Editing a minibinder against an actinomycete protein

The target, a pyridoxamine 5'-phosphate oxidase family protein from Actinomycetes: MSERSPYVEPLTLPPEYGTVRTTLSWEDVASRLSAAPRYWLATVRADGRPHAVPVDGLWEGDCFWFGGSAVTVHHANLIGNGRVAVHTEDAMAPVIVEGVAQLITASADQAETLAAGSRAKYGYGDSAVYRSPVWRVTPQRVLAWTKFPTDATRFVFAD

The starting binder, 63 residues long: MSIEDPTDEEVKANLEYIYKHFKGAPEETQGNMIALLESTYKADPREAIKEMLELLKAIYAAR

A model of the two together, with the target as the first chain:
């Protein structure tokens, strides 16, 4: 059972964009995050310019997890500024996570869970990989819809 | 992919930016930065990575 249920509300929109009529459930949105094959990662460069790249990753424990080389641009960006956005591929029906990335070493139990997830999803990764640090994105807000603006929903996480 | 295989110049620039933020990071974050860079070096043994590792380890040990 998850202990981290976000506050759910309709997205506030300019009047000319239409009216939100219903909200999505967090359970369904989290399922879409888990099922997504790949994600876009948005980071901020040292000079403030945006950077966006696709990444492999896992939605696990209401956090987004990803690894990779320490010498990539997005790794360096996140070292300097942990503010990040992660979103799914389909702009017509997106899930958009805004949060903070931290470079952490997973616990032994977390590492085994993440390794199993990575093997199931991508066919690679073992628990030894997660004994090295990986990025964990803790969500602050999630925006999602399936039919804009009718079900446009914001999820707000306690810090 | 080209974003996953940076040039030597790109590696150096990224390492310098990492270095800039290393001194002010919490101790556990410093440890994680070193450990990930070690793992990166094992997979991609560039001299610039080795030199940065030696520098970061020296700073970490001296704090």
């Amino acid at each position: 059972m998850s202990e981290r249920s976000p506050y759910v509300e309709p997205l506030t929109l300019p009047p000319e964009y239409g009216t939100v009529r219903t909200t999505l459930s967090w359970e369904d949105v989290a399922s879409r995050l888990s099922a997504a094959p790949r994600y876009w990662l948005a980071t901020v460069r040292a000079d403030g310019r945006p950077h966006a790249v696709p990444v492999d990753g896992l939605w696990e424990g209401d956090c987004f997890w990803f690894g990779g080389s320490a010498v990539t641009v997005h790794h360096a960006n996140l070292i300097g500024n942990g503010r990040v956005a992660v979103h799914t591929e389909d702009a017509m029906a997106p899930v958009i996570v805004e949060g903070v990335a931290q470079l952490i070493t997973a616990s032994a139990d977390q590492a085994e869970t993440l390794a199993a997830g990575s093997r199931a999803k991508y066919g690679y990764g073992d628990s030894a990989v997660y004994r090295s640090p990986v990025w964990r994105v803790t969500p602050q807000r999630v925006l999602a819809w399936t039919k804009f603006p009718t079900d446009a929903t914001r999820f707000v996480f306690a810090d | 992919m080209s974003i996953e295989d940076p040039t030597d110049e790109e590696v150096k620039a990224n390492l310098e930016y990492i270095y800039k933020h290393f001194k002010g990071a919490p101790e556990e974050t410093q440890g994680n930065m070193i450990a990930l860079l070690e793992s990166t070096y094992k997979a991609d043994p560039r001299e610039a990575i080795k030199e940065m590792l030696e520098l970061l380890k020296a700073i970490y040990a001296a704090r």

The site took in a target loop around Ala70 and Val71, the helix carrying His75, Ala76, Ile79 and Gly80, and a neighboring patch of Leu103, Ile104, Thr105 and Pro133. The binder's first helix lay against the loop and helix, while its second reached across to the patch. All structures and effects here came from computation, not experiment.

The first mutant changed asparagine 14 to arginine and proline 26 to serine, and the prediction was stronger binding. On the first helix, Arg14 kept asparagine's hydrogen bond to the target's Val71 backbone but stopped packing against that residue. Binder Ile18 lost touch with target Ala76, and loop position 26 had no lasting contact either way. These contacts did not explain the gain. The mutant became the current lead.

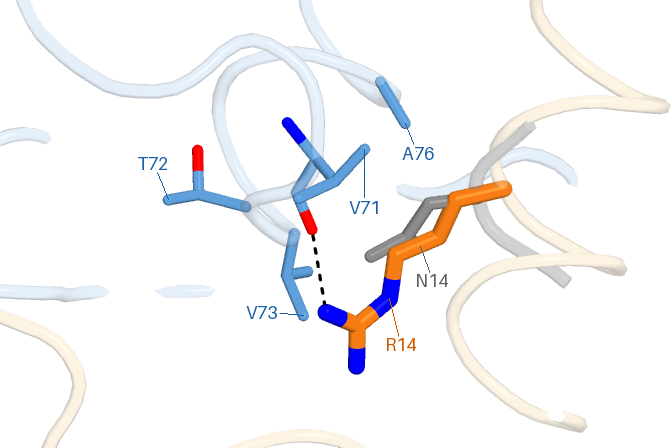
Asparagine 14 to arginine near target Val71 and Ala76, with the old side chain gray, the new one orange and target residues blue. In every panel, a dashed line is a polar contact in that particular model; the text follows the consensus of the predictions, so the two can differ.

The asparagine 32 to tyrosine mutant was expected to bind far less avidly than the current lead. From the second helix, Asn32 had hydrogen-bonded to the target's Leu103 backbone and Thr105 while packing against Leu103, Ile104 and Pro133. Tyrosine left no reliable binding arrangement, perhaps because its ring could not fit where the small amide had.

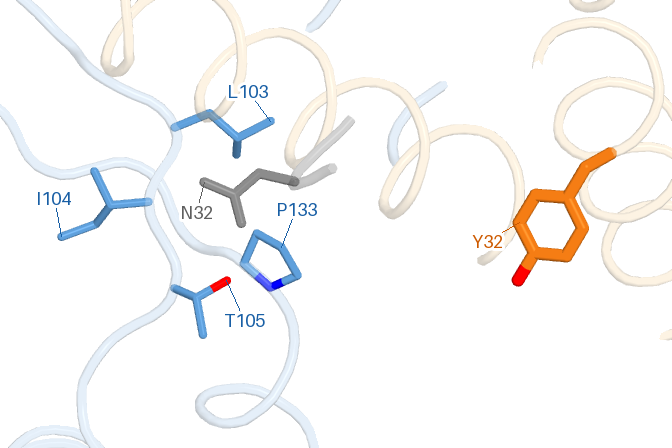
Asparagine 32 to tyrosine, laid onto the earlier pose, beside target Leu103, Ile104, Thr105 and Pro133.

Grafting glutamate 4 to tryptophan and asparagine 32 to aspartate onto the current lead greatly loosened its predicted grip. The binder could not be placed with confidence. Its Glu4 had made no stable contact, so suspicion fell on position 32: aspartate matches asparagine in size but is charged and cannot donate a hydrogen bond to a backbone carbonyl.

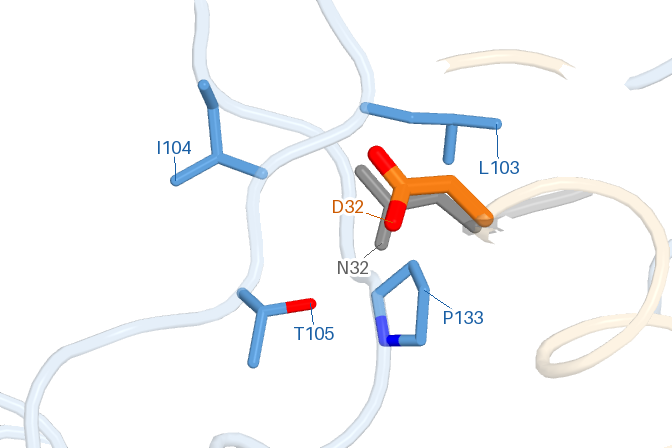
Asparagine 32 to aspartate beside target Leu103, Ile104, Thr105 and Pro133.

For isoleucine 59 to valine, the computed verdict was improved binding. Neither side chain, on the third helix, held a contact with the target, but binder Ile18 regained its packing against target Ala76. Any benefit was presumably indirect. Val59 was carried forward.

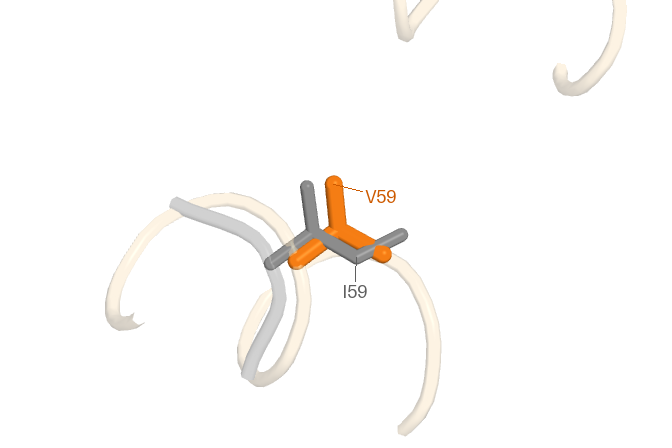
Isoleucine 59 to valine, with no target residue close enough to draw.

With alanine 13 to glutamate, leucine 36 to glutamine and valine 59 back to isoleucine, predicted binding deteriorated sharply. Positions 13 and 59 stayed off the interface. On the second helix, Gln36 traded leucine's contact with target Ala70 for His75, while binder Ile18 lost target His75 and Ala76, and binder Asn32 lost target Ile104. A polar amide may have sat poorly against target Leu103 and Pro133, though undoing Val59 could also have cost something.

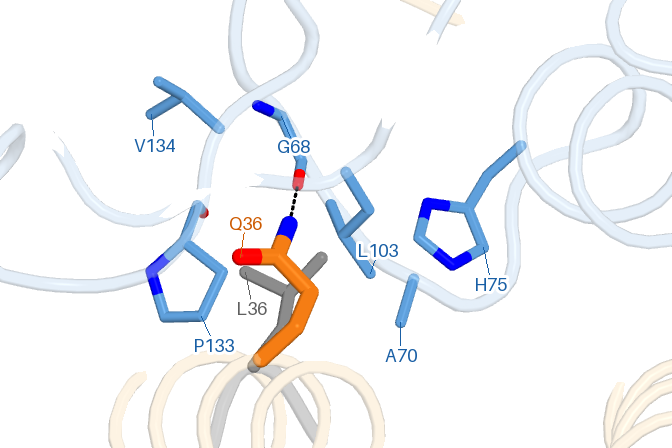
Leucine 36 to glutamine among target Ala70, His75, Leu103 and Pro133.

Taken together, isoleucine 18 to glutamine, glutamate 27 to alanine and leucine 36 to phenylalanine appeared to favor binding in the model. Where Ile18 had only packed, Gln18 hydrogen-bonded to the target's Ala70 backbone and His75, still touching Ala76 and Ile79. Phe36 kept leucine's contacts and spread onto target Gly68, Ser69 and His75, while position 27 stayed clear. Satisfied polar groups and a better-filled surface were both plausible reasons. All three edits joined the current lead.

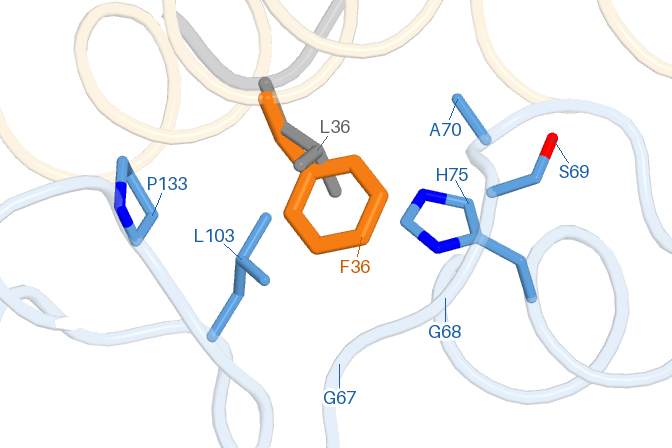
Leucine 36 to phenylalanine among target Gly68, Ser69, Ala70, His75, Leu103 and Pro133.

Threonine 29 to serine with tyrosine 60 to alanine was predicted to leave binding about unchanged. Neither position had a persistent target contact before or after, and the edits were not kept.

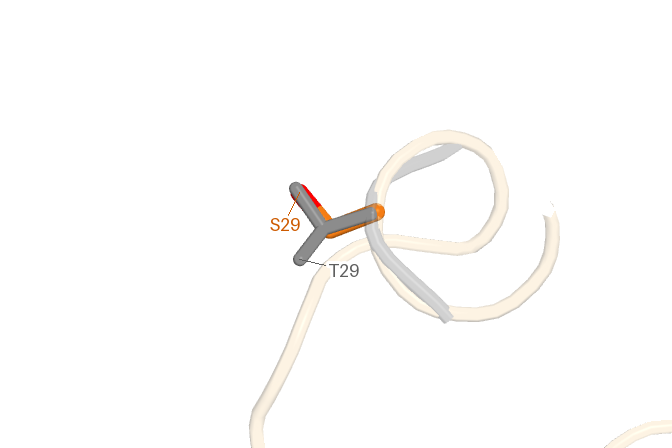
Threonine 29 to serine, with no target residue near enough to show.

The mutant with tyrosine 17 to phenylalanine and threonine 40 to serine was expected to bind less avidly than the current lead. Phe17 covered target Ala46, Ala76 and Gly80 just as tyrosine had. Ser40 kept the hydrogen bond to the target's Ala70 backbone but lost the packing against Ala70 and Val71. That pointed to threonine's missing methyl group, without clearing the other edit.

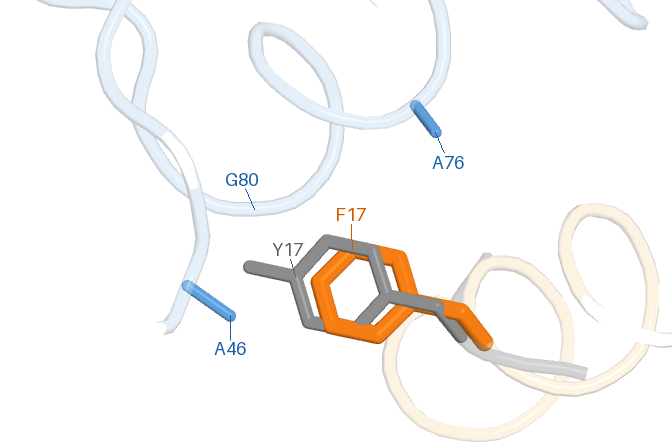
Tyrosine 17 to phenylalanine beside target Ala46, Ala76 and Gly80.

Putting tyrosine 17 to isoleucine, glutamine 18 to isoleucine and phenylalanine 36 to glutamate into the current lead severely weakened its modelled grip. No dependable complex emerged. The edits removed both aromatic rings and Gln18's hydrogen bonds, and brought a charge to a largely nonpolar surface. Any of these could have contributed.

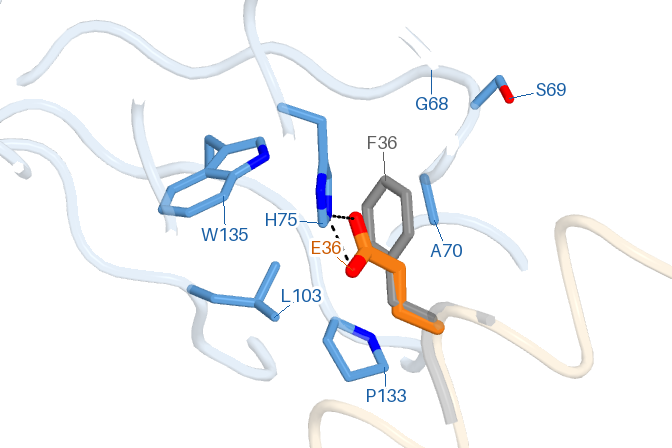
Phenylalanine 36 to glutamate near target Ala70, His75, Leu103, Pro133 and Trp135.

The computed verdict on arginine 14 to valine with asparagine 32 to methionine was worse binding. Val14 packed against target Val71, Val73 and Ala76 but lost the backbone hydrogen bond. Met32 kept asparagine's packing and lost its hydrogen bonds to target Leu103 and Thr105. Nonpolar contact apparently did not make up for the polar links.

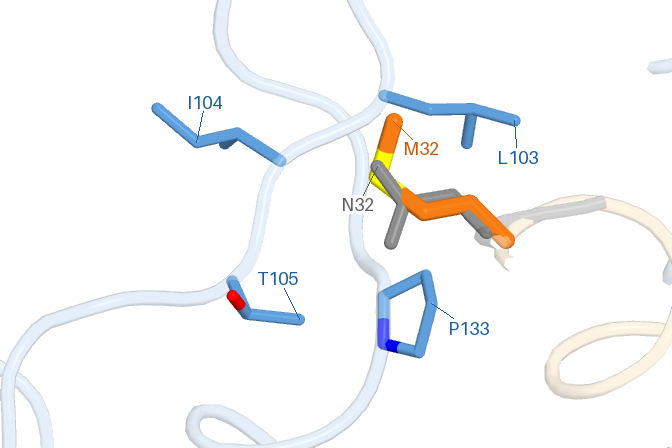
Asparagine 32 to methionine beside target Leu103, Ile104, Thr105 and Pro133.

With glutamate 4 to aspartate, glutamine 18 to isoleucine and phenylalanine 36 to glutamine, predicted binding fell far below the current lead's. Glu4 by now rested against target Thr72, and Asp4 added a hydrogen bond to the target's Val73 backbone. Gln36 gained one to target His75 but lost Gly68 and Ser69, and Ile18 only grazed the target. The new bonds seemed poor compensation for the ring's coverage and Gln18's bonds.

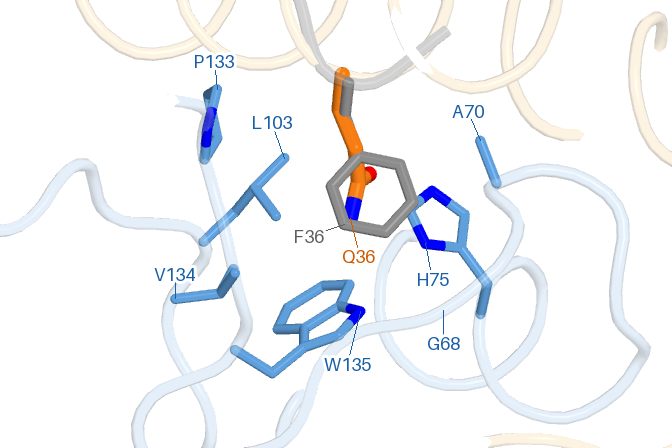
Phenylalanine 36 to glutamine near target Gly68, Ala70, His75, Leu103 and Pro133.

As a pair, alanine 48 to proline and tyrosine 60 to alanine appeared roughly neutral for modelled binding. Both third-helix positions stayed away from the target. Proline often disrupts helices, so this said little about folding, and neither edit was retained.

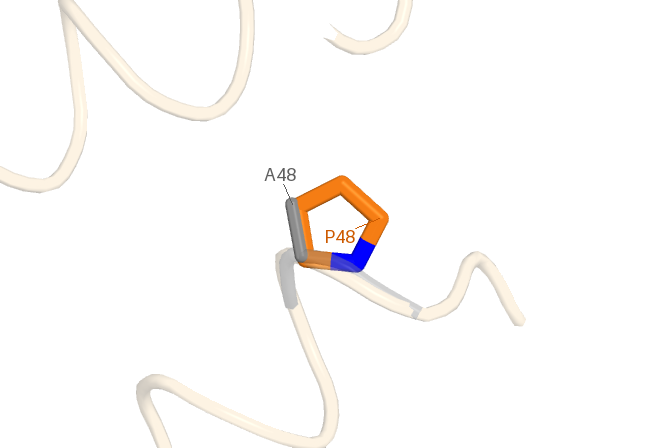
Alanine 48 to proline, with no target residue within drawing range.

Arginine 14 to tyrosine was predicted to weaken binding greatly. The ring lay against target Val71, Thr72 and Val73, giving up arginine's contact with Ala76 and its hydrogen bond to the Val71 backbone. As a lone edit, this was the clearest hint that the bond, which asparagine had also made, was worth more than extra packing.

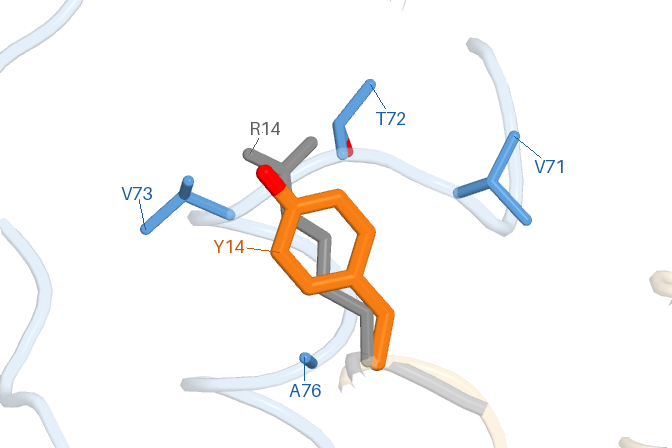
Arginine 14 to tyrosine beside target Val71, Thr72, Val73 and Ala76.

The serine 39 to alanine mutant was expected to bind much as the current lead did. Although next to the binder's Thr40, this position had no stable target contact with or without its hydroxyl. Serine stayed.

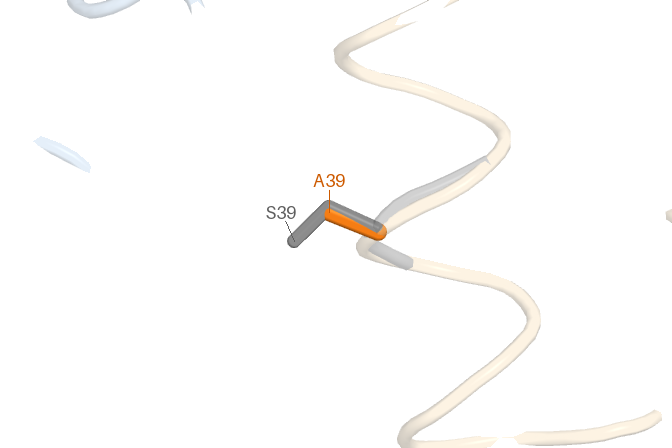
Serine 39 to alanine, with no target residue close enough to appear.

Adding glutamate 4 to tyrosine and glutamine 18 to histidine markedly loosened the predicted grip. His18 preserved the hydrogen bonds to target Ala70 and His75 but lost Ile79. Tyr4 let go of target Thr72, and binder Phe36 slipped off target Pro133. The rigid histidine may have made its bonds at the expense of surrounding fit, though it was not tested alone.

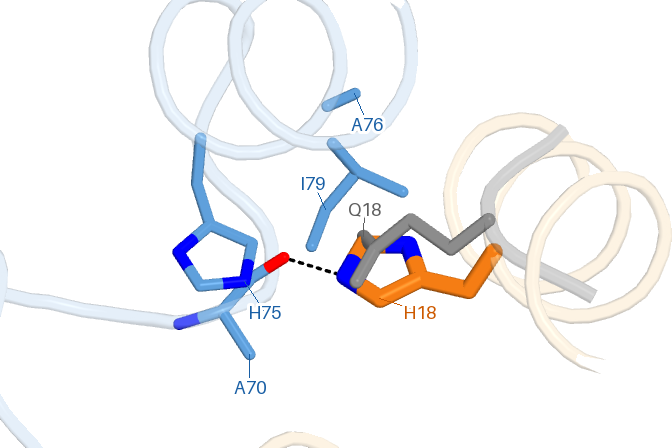
Glutamine 18 to histidine among target Ala70, His75, Ala76 and Ile79.

For arginine 14 to leucine, glutamine 18 to methionine and asparagine 32 to leucine, the computed verdict was much worse binding. All three positions lost their hydrogen bonds. Leu14 packed along target Val71 to Val73, Leu32 kept asparagine's packing, and Met18 hardly reached the target. Binder Phe36 picked up target Trp135, but stripping the polar anchors probably outweighed that.

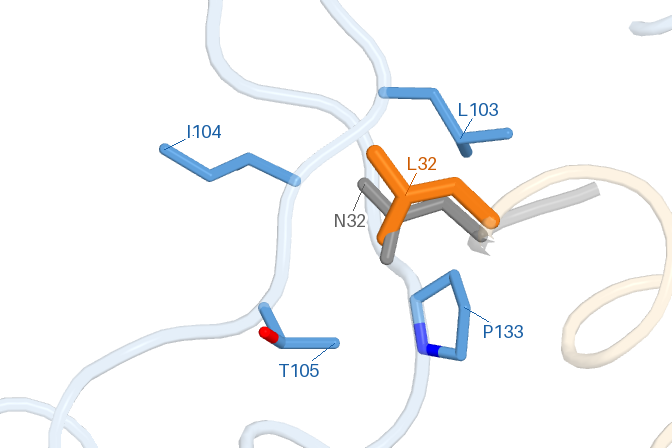
Asparagine 32 to leucine beside target Leu103, Ile104, Thr105 and Pro133.

With leucine 15 to methionine, methionine 33 to threonine and leucine 37 to valine, predicted binding dropped steeply. Met15 shifted from target Val71 to Ala70, the shorter Thr33 lost target Ile79, and position 37 remained marginal. Binder Gln18 lost its bond to target Ala70 and its contact with Ala76, and binder Phe36 exchanged target Pro133 for Trp135. Although binder Pro6 gained target Val71, the helices seemed to sit less well.

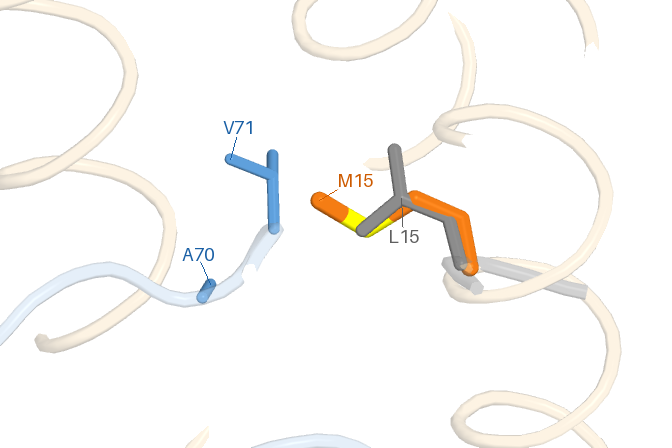
Leucine 15 to methionine beside target Ala70 and Val71.

In combination, valine 11 to arginine, arginine 14 to methionine and phenylalanine 36 to tyrosine appeared to disfavor modelled binding strongly. Arg11 still touched target Val71, now setting a charged side chain against it. Met14 packed more widely but lost the bond to that residue's backbone. Tyr36 hydrogen-bonded to the target's Gly68 backbone and reached Val134 and Trp135, while losing Ser69. The first-helix edits looked the likelier culprits.

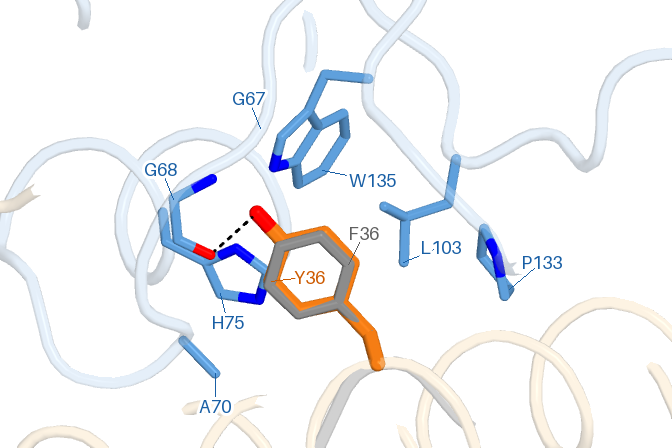
Phenylalanine 36 to tyrosine near target Gly68, Ala70, His75, Leu103, Pro133 and Trp135.

Glutamate 4 to glycine with phenylalanine 36 to tyrosine was predicted to leave binding about the same. Gly4 lost target Thr72, while Tyr36 again bonded to the target's Gly68 backbone and touched Trp135. Unless the edits cancelled out, either ring suited position 36, suggesting that the previous mutant had suffered at positions 11 or 14. Neither edit was adopted.

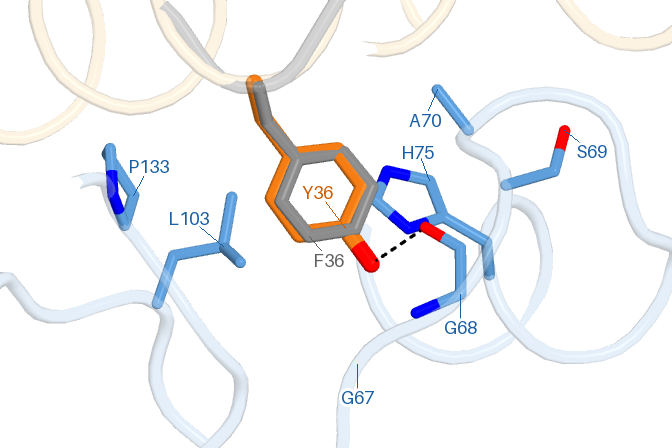
Phenylalanine 36 to tyrosine near target Gly68, Ser69, Ala70, His75, Leu103 and Pro133.

The best design overall was the sixth mutant, carrying Arg14, Gln18, Ser26, Ala27, Phe36 and Val59. It had a confidently modelled interface and was predicted to bind far better than the starting binder.

Its sequence: MSIEDPTDEEVKARLEYQYKHFKGASAETQGNMIAFLESTYKADPREAIKEMLELLKAVYAAR

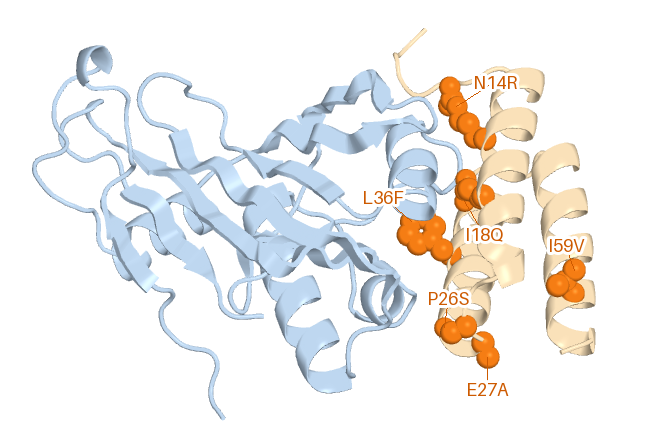
The final complex, with the target pale blue, the binder pale orange and side chains that differ from the start as orange spheres.

For this target, the predictions favored well-fitted polar side chains that reach exposed backbone. In the binder, that meant arginine at 14 for target Val71, glutamine at 18 for target Ala70 and His75, asparagine at 32 for target Leu103 and Thr105, and threonine at 40 for target Ala70. They also favored an aromatic ring at 36, phenylalanine or probably tyrosine, spanning target Gly68, His75, Leu103 and Pro133. Around these, binder Val11, Leu15 and Ile49 covered target Val71, while binder Tyr17, His21 and Met33 lined the target helix, though none was tested alone.

The predictions went against tyrosine at 14 or 32. With less certainty, since the edits came in groups, they also went against nonpolar replacements at 14, 18 or 32, histidine at 18, aspartate at 32, glutamine or glutamate at 36, and shorter side chains at 33 or 40. Positions away from the interface mostly mattered little, although Val59 showed that they could shift a prediction.